# Side-chain swaps in a nanobody against a barstar domain-containing protein

The target was a barstar (barnase inhibitor) domain-containing protein.

Target sequence: MINLAVRDDSGHAVARARAGVQWSAAFARLDPAEFPMLHALVPDGDAMFNGRQVPLLLAELDRLPAACEGDWVAEARELCDVVERGMHLYLWFLGD

Starting nanobody, numbered sequentially along the chain: EVQLVESGGGLVQPGRSLTLSCAASGFTFSGYVLGWYRQAPGKQRELVAAIFSTLWTDADSVKGRFTISRDNAKNSIYLQMNSLRPEDTALYYCAAALEFTSTFLYWGQGTQVTVSS

This is the structural model for those sequences.
């Protein structure tokens, strides 16, 4: 499961989602040209996105295939809003 | 009038569990970040856990032991405290803010939790 959190510069989790990404082969099949961020998710690794990347990530979420959707998508959008409203905040996808 | 009322504090032995409750009146939780703070004697007030919608955070000192939750129908939040330690002894406050990173605007009177043999 890949967990989602917004962290500040000190690494403190300002907000966490309750739902996680249930990684599956459907994520590996995402077209990298259409999903450069979500295609790169791995179940045992971390990914981090800054405030400039958040609008692009939201666009990827809008076109996410049903096979990749889950309860986490609504919380991911809320976490993106936390990043956009704050300063020096980062969206993390945390594997394992 | 906006009120936050904590309950559930008490004296417990180390290793035991306790559930705190906070009920709000005069406003609805849906627009607020709600949290639990604690203040031990001689220490500064510190955030324990906070919740907004389904998003949440907690302090490193309670990670894995305390869980915050909400019940929108009862306009209430809860703090489940497991594996209590003497260091968790404090006055626990319920509080409300507009954003995770903003100053908390409303505070309850607090409920005392004492963990000792």
């Amino acid at each position: 499961m890949i967990n989602l959190a917004v962290r500040d510069d000190s690494g403190h989790a300002v907000a966490r989602a309750r739902a996680g990404v249930q990684w599956s082969a459907a994520f590996a099949r995402l077209d990298p040209a259409e999903f450069p961020m979500l295609h790169a998710l791995v179940p045992d690794g971390d990914a981090m996105f800054n405030g400039r990347q958040v609008p692009l990530l939201l666009a990827e979420l809008d076109r996410l295939p049903a096979a990749c959707e889950g309860d986490w998508v609504a919380e991911a959008r809320e976490l993106c809003d936390v990043v956009e409203r704050g300063m020096h905040l980062y969206l993390w996808f945390l594997g394992d | 009038e906006v009120q936050l009322v904590e309950s559930g504090g008490g004296l417990v032995q180390p290793g035991r569990s306790l559930t705190l409750s906070c009920a709000a009146s005069g406003f609805t939780f849906s627009g607020y970040v709600l949290g639990w703070y604690r203040q031990a004697p001689g220490k500064q007030r510190e955030l324990v856990a906070a919740i907004f919608s389904t998003l949440w955070t907690d302090a490193d000192s309670v990670k894995g032991r305390f869980t915050i939750s909400r019940d929108n129908a009862k306009n209430s939040i809860y703090l489940q405290m497991n594996s209590l330690r003497p260091e968790d002894t404090a006055l626990y406050y319920c509080a409300a803010a507009l954003e995770f990173t903003s100053t908390f605007l409303y505070w309850g009177q607090g409920t005392q939790v004492t963990v000792s043999s």

Nothing here was measured in a lab; all structures and binding effects are computational predictions.

## Round 1: I51P/L55D

I51P/L55D changed two residues in the binder's CDR2 loop. Ile51 only grazed the target's Arg18, while Leu55 nestled among the target's Ala17, Glu75, Glu78 and Leu79.

I'd call I51P/L55D a heavy loser for predicted binding, and the starting design remained the running best. The variant could not be placed reliably on the target. Aspartate probably brought negative charge too near two glutamates, and proline may have distorted the backbone, but their effects could not be separated.

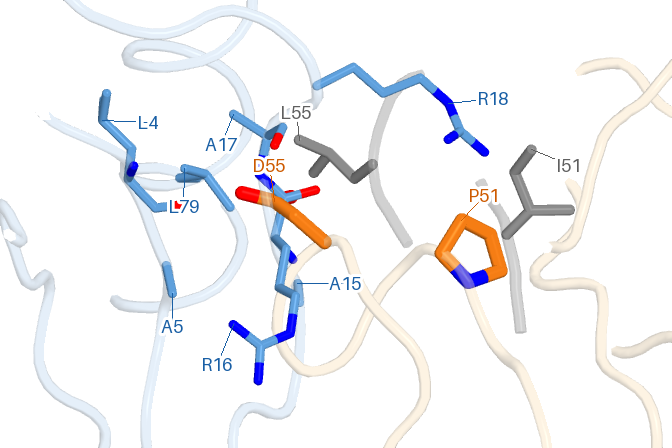
I51P/L55D overlaid on the earlier pose, with old side chains in gray, new ones in orange and target residues, including Ala17, Arg18 and Leu79, in blue. Each close-up shows one of several predicted models, with close polar atoms joined by dashes; the text follows the consensus of the predictions, so the two can differ.

## Round 2: T57V

T57V exchanged a hydroxyl for a methyl group in CDR2. The binder's Thr57 had hydrogen-bonded to the backbone of the target's Ala13 and rested against neighboring Val14.

The predicted effect of T57V on binding was positive, making this the running best. Val57 gave up the hydrogen bond but lay against both target residues, and the binder's Thr101 gained contact with the target's Leu89. This small nonpolar patch apparently preferred a greasier side chain of nearly the same shape.

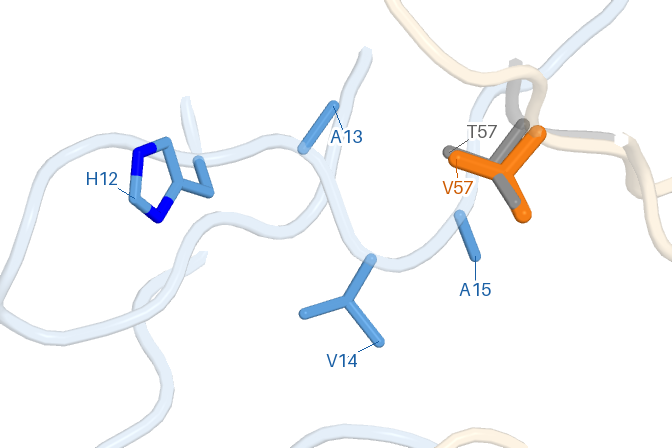
T57V beside the target's His12, Ala13, Val14 and Ala15.

## Round 3: S53G

S53G removed the side chain of Ser53 in CDR2, which had formed a hydrogen bond with Glu78 on a target helix.

Under S53G, the computed affinity moved downward, so serine stayed. Gly53 had no lasting contact with the target, and the binder's Phe100 and Thr101 lost their respective contacts with the target's Val14 and Leu89. The missing hydrogen bond was a likely cause, perhaps compounded by a floppier loop.

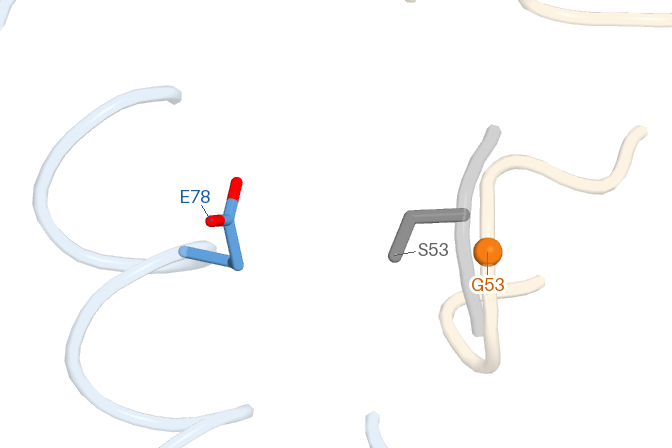
S53G next to the target's Glu78.

## Round 4: L98E

L98E put a negative charge into the binder's CDR3 loop, replacing a leucine that had no consistent contact with the target.

Here's the takeaway for L98E: predicted binding deteriorated sharply, and the swap was dropped. No dependable model of the complex emerged. Direct contacts did not explain the loss, though Leu98 may have helped hold the loop in shape.

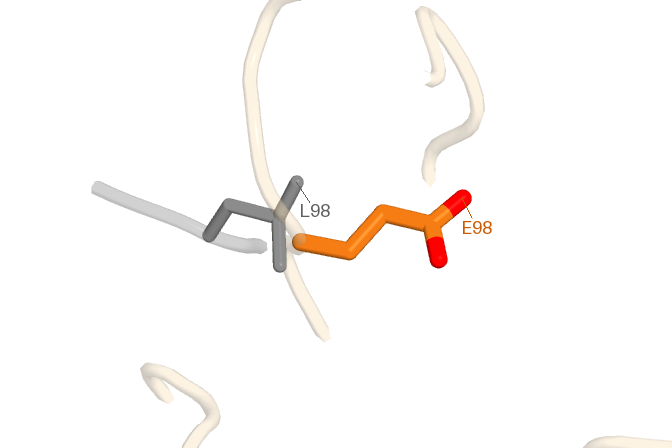
L98E overlaid on the earlier pose, with no target residue near enough to be drawn.

## Round 5: S53N/W56Q

S53N/W56Q placed two amide side chains in CDR2. Ser53 had hydrogen-bonded to the target's Glu78. Trp56 had lain against the target's Arg16 and Arg18, while its backbone hydrogen-bonded to that of Arg16.

With S53N/W56Q, the binder was predicted to grip the target far worse, and neither swap was kept. Its position on the target became uncertain. Tryptophan offers arginines a broad, electron-rich face that glutamine lacks, which may have mattered, although Asn53 could also have contributed.

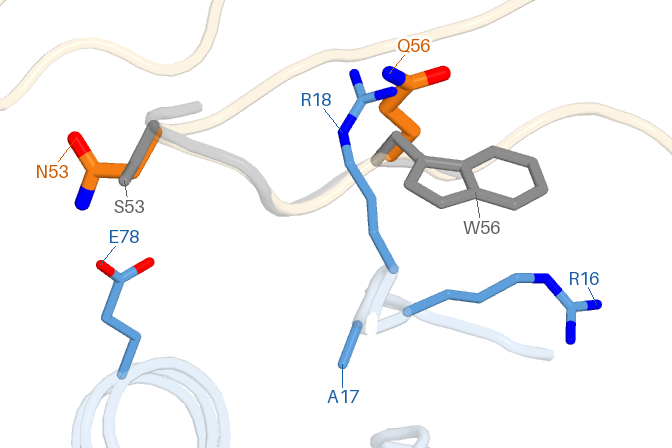
S53N/W56Q overlaid on the earlier pose, with the target's Arg16, Ala17, Arg18 and Glu78.

## Round 6: S53R/F104D

S53R/F104D added a positive charge to CDR2 and a negative one to CDR3. Ser53 had its hydrogen bond to the target's Glu78, whereas Phe104 had no regular partner on the target.

The S53R/F104D mutant was expected to bind more avidly than the running best, and it took over that role. Arg53 lay along Glu78 and formed a salt bridge with it, while Asp104 stayed out of the interface. The charge pairing was a plausible benefit, but an indirect effect of Asp104 could also have produced the gain.

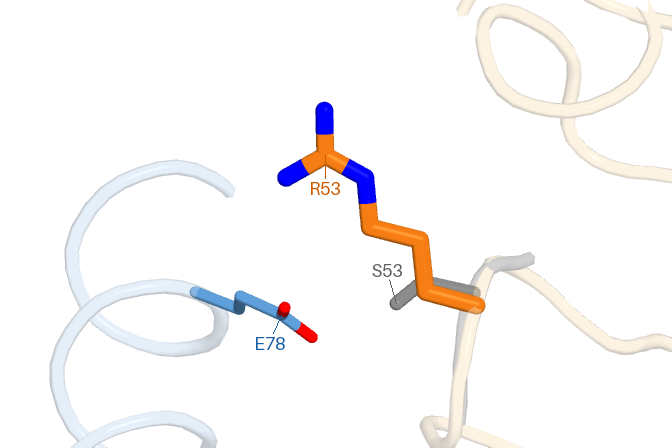
S53R alongside the target's Glu78.

## Round 7: I51V

I51V trimmed one carbon from Ile51, the CDR2 residue that just brushed the target's Arg18.

I'd call I51V a winner for predicted binding, and it joined the running best. Val51 touched Arg18 as faintly as isoleucine had, so the contacts offered no explanation. The smaller side chain may have let CDR2 settle more comfortably against the rest of the nanobody.

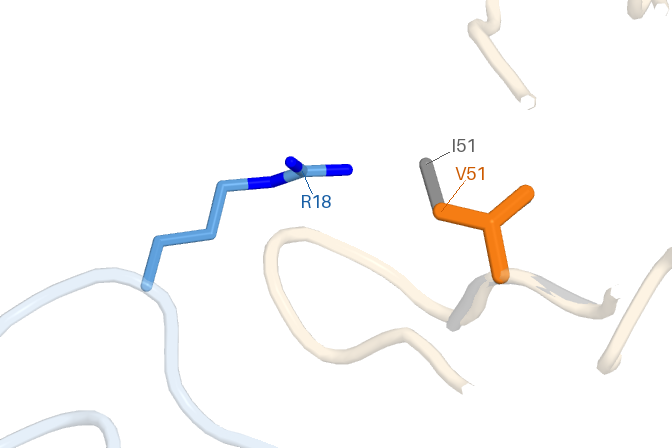
I51V near the target's Arg18.

## Round 8: V57L

V57L lengthened the CDR2 side chain that sat against the target's Ala13 and Val14.

The modelled effect of V57L on binding was strongly negative, so valine stayed. Leu57 still reached both residues, but contacts shifted elsewhere. The binder's Arg53 lost its salt bridge to Glu78, and its Leu55 and Glu99 came away from the target's Glu75 and Arg85, respectively. New hydrogen bonds linked the binder's Trp56 to the target's Ala17 backbone, and the binder's Ile68 backbone to the target's Arg18. Leucine branches farther from the backbone than valine does, and that different shape probably nudged the whole interface.

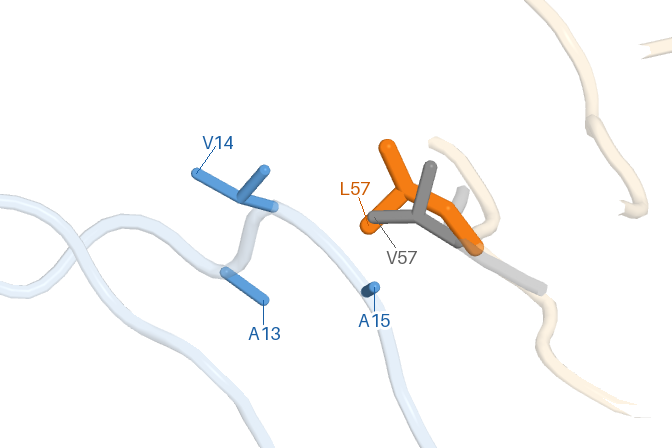
V57L with the target's Ala13, Val14 and Ala15.

## Round 9: F100N

F100N replaced an aromatic ring in CDR3 with a small polar amide. Phe100 had covered the target's Val14 and Ala15, on a strand, and Val82, on a helix.

Under F100N, the predicted affinity moved steeply downward, leaving the running best unchanged. The modelling found no convincing bound arrangement. Asparagine was probably too short and too polar to span that hydrophobic surface.

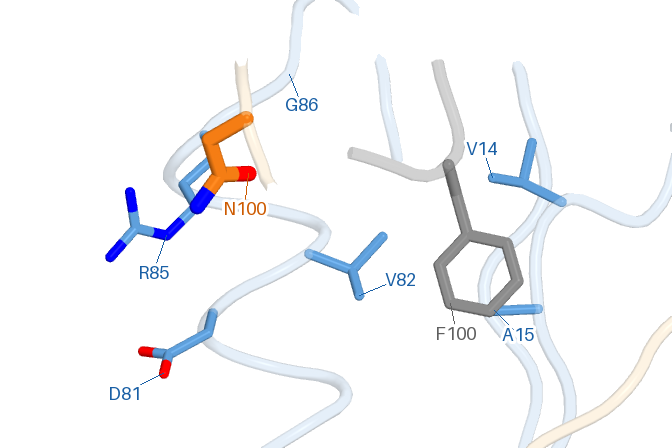
F100N overlaid on the earlier pose, among target residues including Val14, Ala15 and Val82.

## Round 10: L55F

L55F kept position 55 in CDR2 hydrophobic but enlarged it. Leucine had fitted between the target's Ala17 and its helical residues Glu75, Glu78 and Leu79.

The takeaway for L55F was that computed binding deteriorated badly, and leucine was retained. With no trustworthy complex to inspect, I can only infer that the rigid ring was too bulky for this space. Being hydrophobic did not seem to be enough.

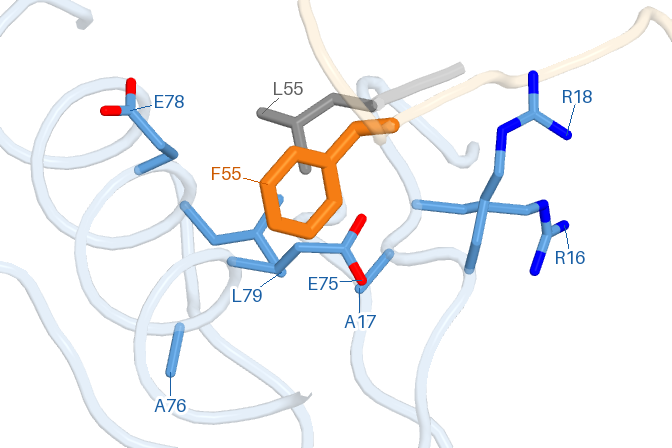
L55F overlaid on the earlier pose, with target residues including Ala17, Glu75, Glu78 and Leu79.

## Round 11: V57W/F100V

V57W/F100V added bulk to CDR2 and removed some from CDR3. Val57 had touched the target's Ala13 and Val14, and Phe100 its Val14, Ala15 and Val82.

With V57W/F100V, the binder was modelled as gripping the target much worse, and the pair was discarded. No clear binding position emerged. Tryptophan may have crowded one spot near Val14 while valine underfilled another, and either alone might have been enough.

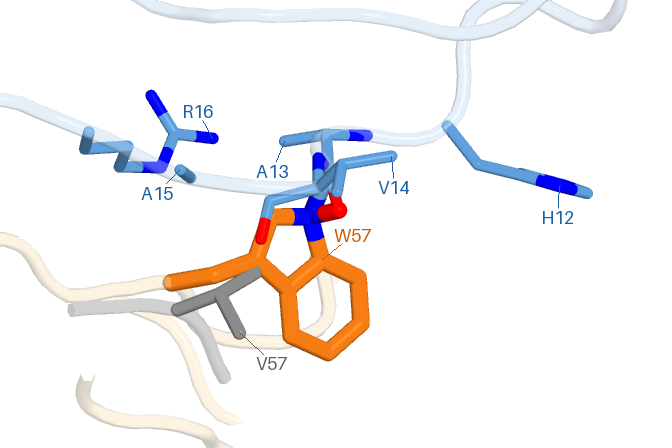
V57W beside the target's stretch from His12 to Arg16.

## Round 12: W56E

W56E put an acidic side chain in place of Trp56, the CDR2 residue that leaned on the target's Arg16 and Arg18 and shared a backbone hydrogen bond with Arg16.

The W56E mutant was expected to bind far less avidly than the running best, so tryptophan stayed. Glutamate beside two arginines looked attractive on paper, yet the variant yielded no reliable complex. This suggested that the ring's flat surface was worth more here than an opposite charge, perhaps because water weakens exposed salt bridges.

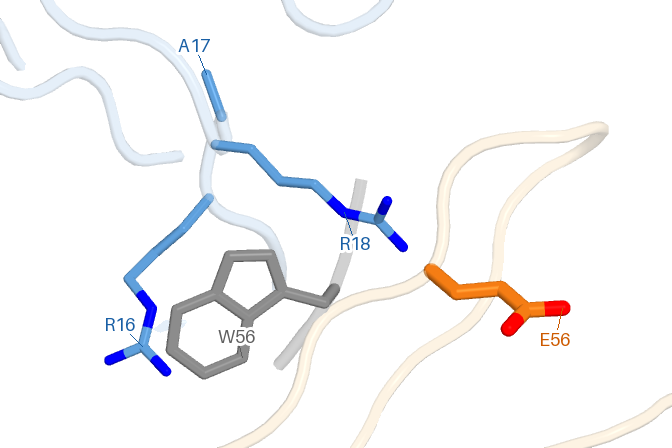
W56E with the target's Arg16, Ala17 and Arg18.

## Round 13: R53S/E99S

R53S/E99S turned two charged binder residues into serines. Arg53 in CDR2 had formed a salt bridge with the target's Glu78, and Glu99 in CDR3 had rested against the target's Arg85.

I'd call R53S/E99S a winner for computed binding, and it became the running best. Ser53 again hydrogen-bonded to Glu78, while Ser99 made no persistent target contact. Those contacts did not readily explain the gain, and neither swap could be credited alone. The salt bridge from round 6 did, however, appear dispensable.

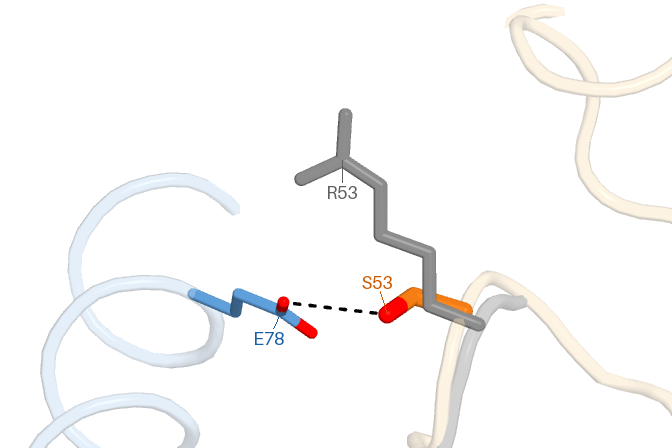
R53S beside the target's Glu78.

## Round 14: S53H/V57F

S53H/V57F introduced two rings into CDR2. They replaced the serine bonded to the target's Glu78 and the valine lying on its Ala13 and Val14.

The predicted effect of S53H/V57F on binding was negative, and the running best stood. His53 both hydrogen-bonded to Glu78 and pressed against it, and Phe57 kept valine's partners, but the binder's Thr101 lost touch with the target's Leu89. Extra bulk at either position may have tilted CDR3 away.

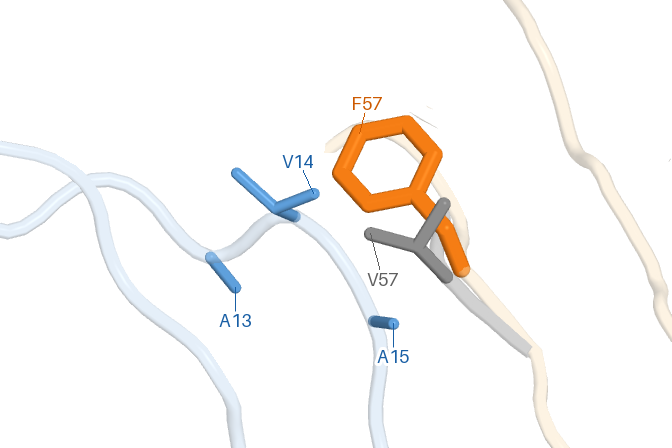
V57F next to the target's Ala13, Val14 and Ala15.

## Round 15: F100M

F100M substituted a flexible hydrophobic chain for the CDR3 ring that spanned the target's Val14, Ala15 and Val82.

Under F100M, the modelled affinity moved a long way downward, and phenylalanine was kept. Met100 merely skimmed Val14, and the binder's Thr101 parted from the target's Leu89. The patch seemed to need the breadth and rigidity of a ring as well as nonpolar character.

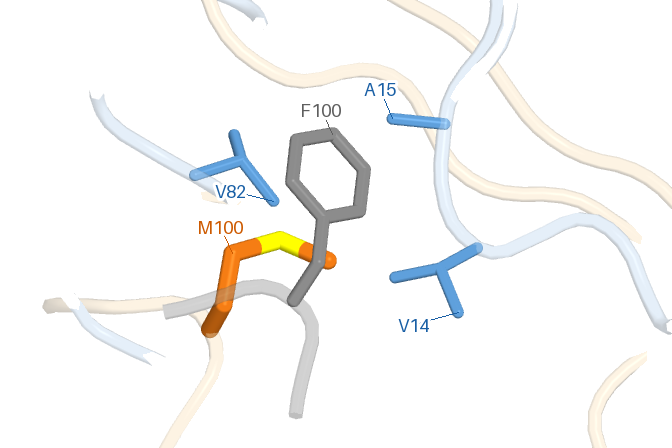
F100M with the target's Val14, Ala15 and Val82.

## Round 16: F100H

F100H offered a different aromatic ring where the binder's Phe100 met the target's Val14, Ala15 and Val82.

Here's the takeaway for F100H: predicted binding deteriorated severely, and the swap was set aside. How the variant would sit on the target was unresolved. Histidine is smaller and more polar than phenylalanine, and burying its nitrogens against nonpolar side chains was probably costly.

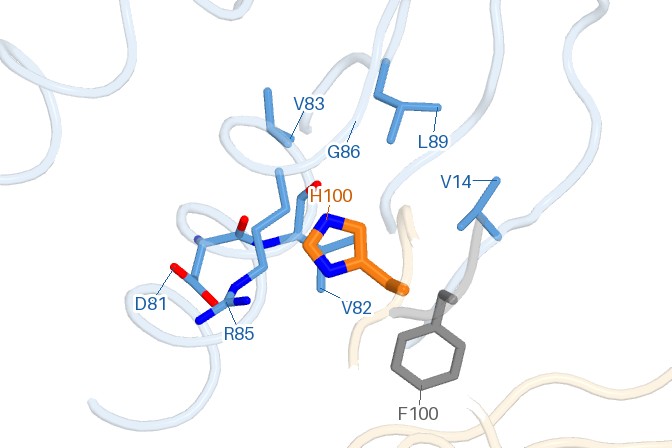
F100H overlaid on the earlier pose, with target residues including Val14, Val82 and Leu89.

## Round 17: S53L/L55Y

S53L/L55Y enlarged two CDR2 residues facing the target's helix. Ser53 had hydrogen-bonded to the target's Glu78, and Leu55 had sat among its Ala17, Glu75, Glu78 and Leu79.

With S53L/L55Y, the binder was expected to grip the target far worse, so neither swap was carried forward. No credible complex was obtained. Leucine's side chain could not supply serine's hydrogen bond, and tyrosine likely crowded position 55, in line with the result for L55F alone.

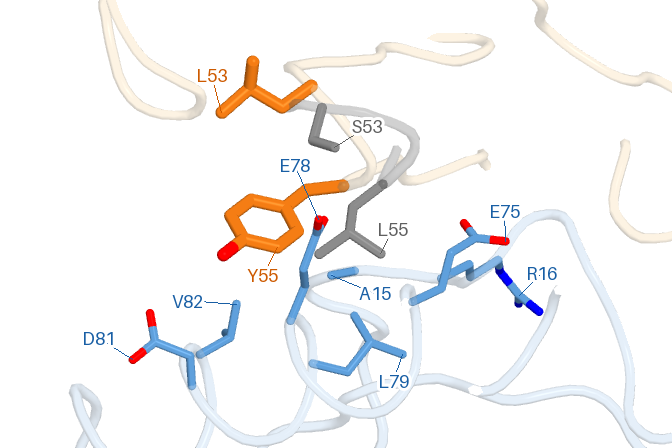
S53L/L55Y among target residues including Glu75, Glu78 and Leu79.

## The overall best and what the predictions favored

The overall best was the design from round 13, which differed from the start by I51V/T57V/E99S/F104D. Its predicted binding was far better than the starting nanobody's, and its interface was modelled with confidence.

Final sequence: EVQLVESGGGLVQPGRSLTLSCAASGFTFSGYVLGWYRQAPGKQRELVAAVFSTLWVDADSVKGRFTISRDNAKNSIYLQMNSLRPEDTALYYCAAALSFTSTDLYWGQGTQVTVSS

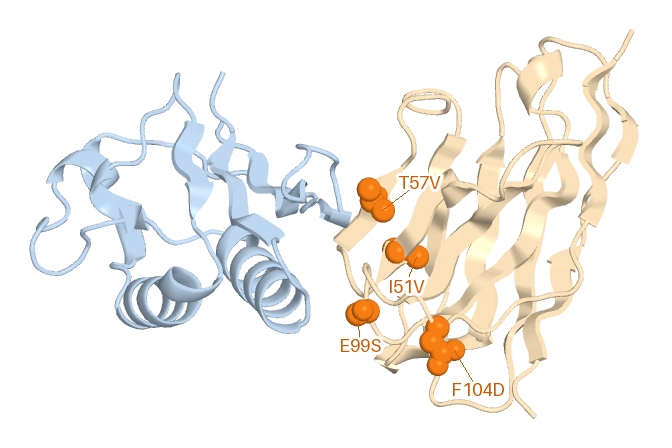
The whole final complex, with the target in pale blue, the binder in pale orange and the side chains of I51V/T57V/E99S/F104D as orange spheres.

The predictions favored a closely fitted CDR2. Against the target's helix, that meant leucine at binder position 55 and a hydrogen-bond donor such as serine at 53 for Glu78. The binder's Thr54, which was never varied, added hydrogen bonds to the target's Glu75 and Arg18. Along the target's strand and adjoining loops, the preference was for tryptophan at 56 against Arg16 and Arg18, and compact, nonpolar valine at 57 against Ala13 and Val14.

In CDR3, they favored phenylalanine at 100 over the target's Val14, Ala15 and Val82, with the binder's Thr101 reaching Val14 and Leu89. Binder positions with little or no target contact counted too: valine beat isoleucine at 51, and leucine far outdid glutamate at 98.

The things to avoid, by these predictions, were extra bulk at 55 or 57, glycine at 53, glutamate at 56 or 98, and polar or flexible replacements for Phe100. On the whole, this target seemed to reward hydrophobic side chains of just the right shape more reliably than added charge.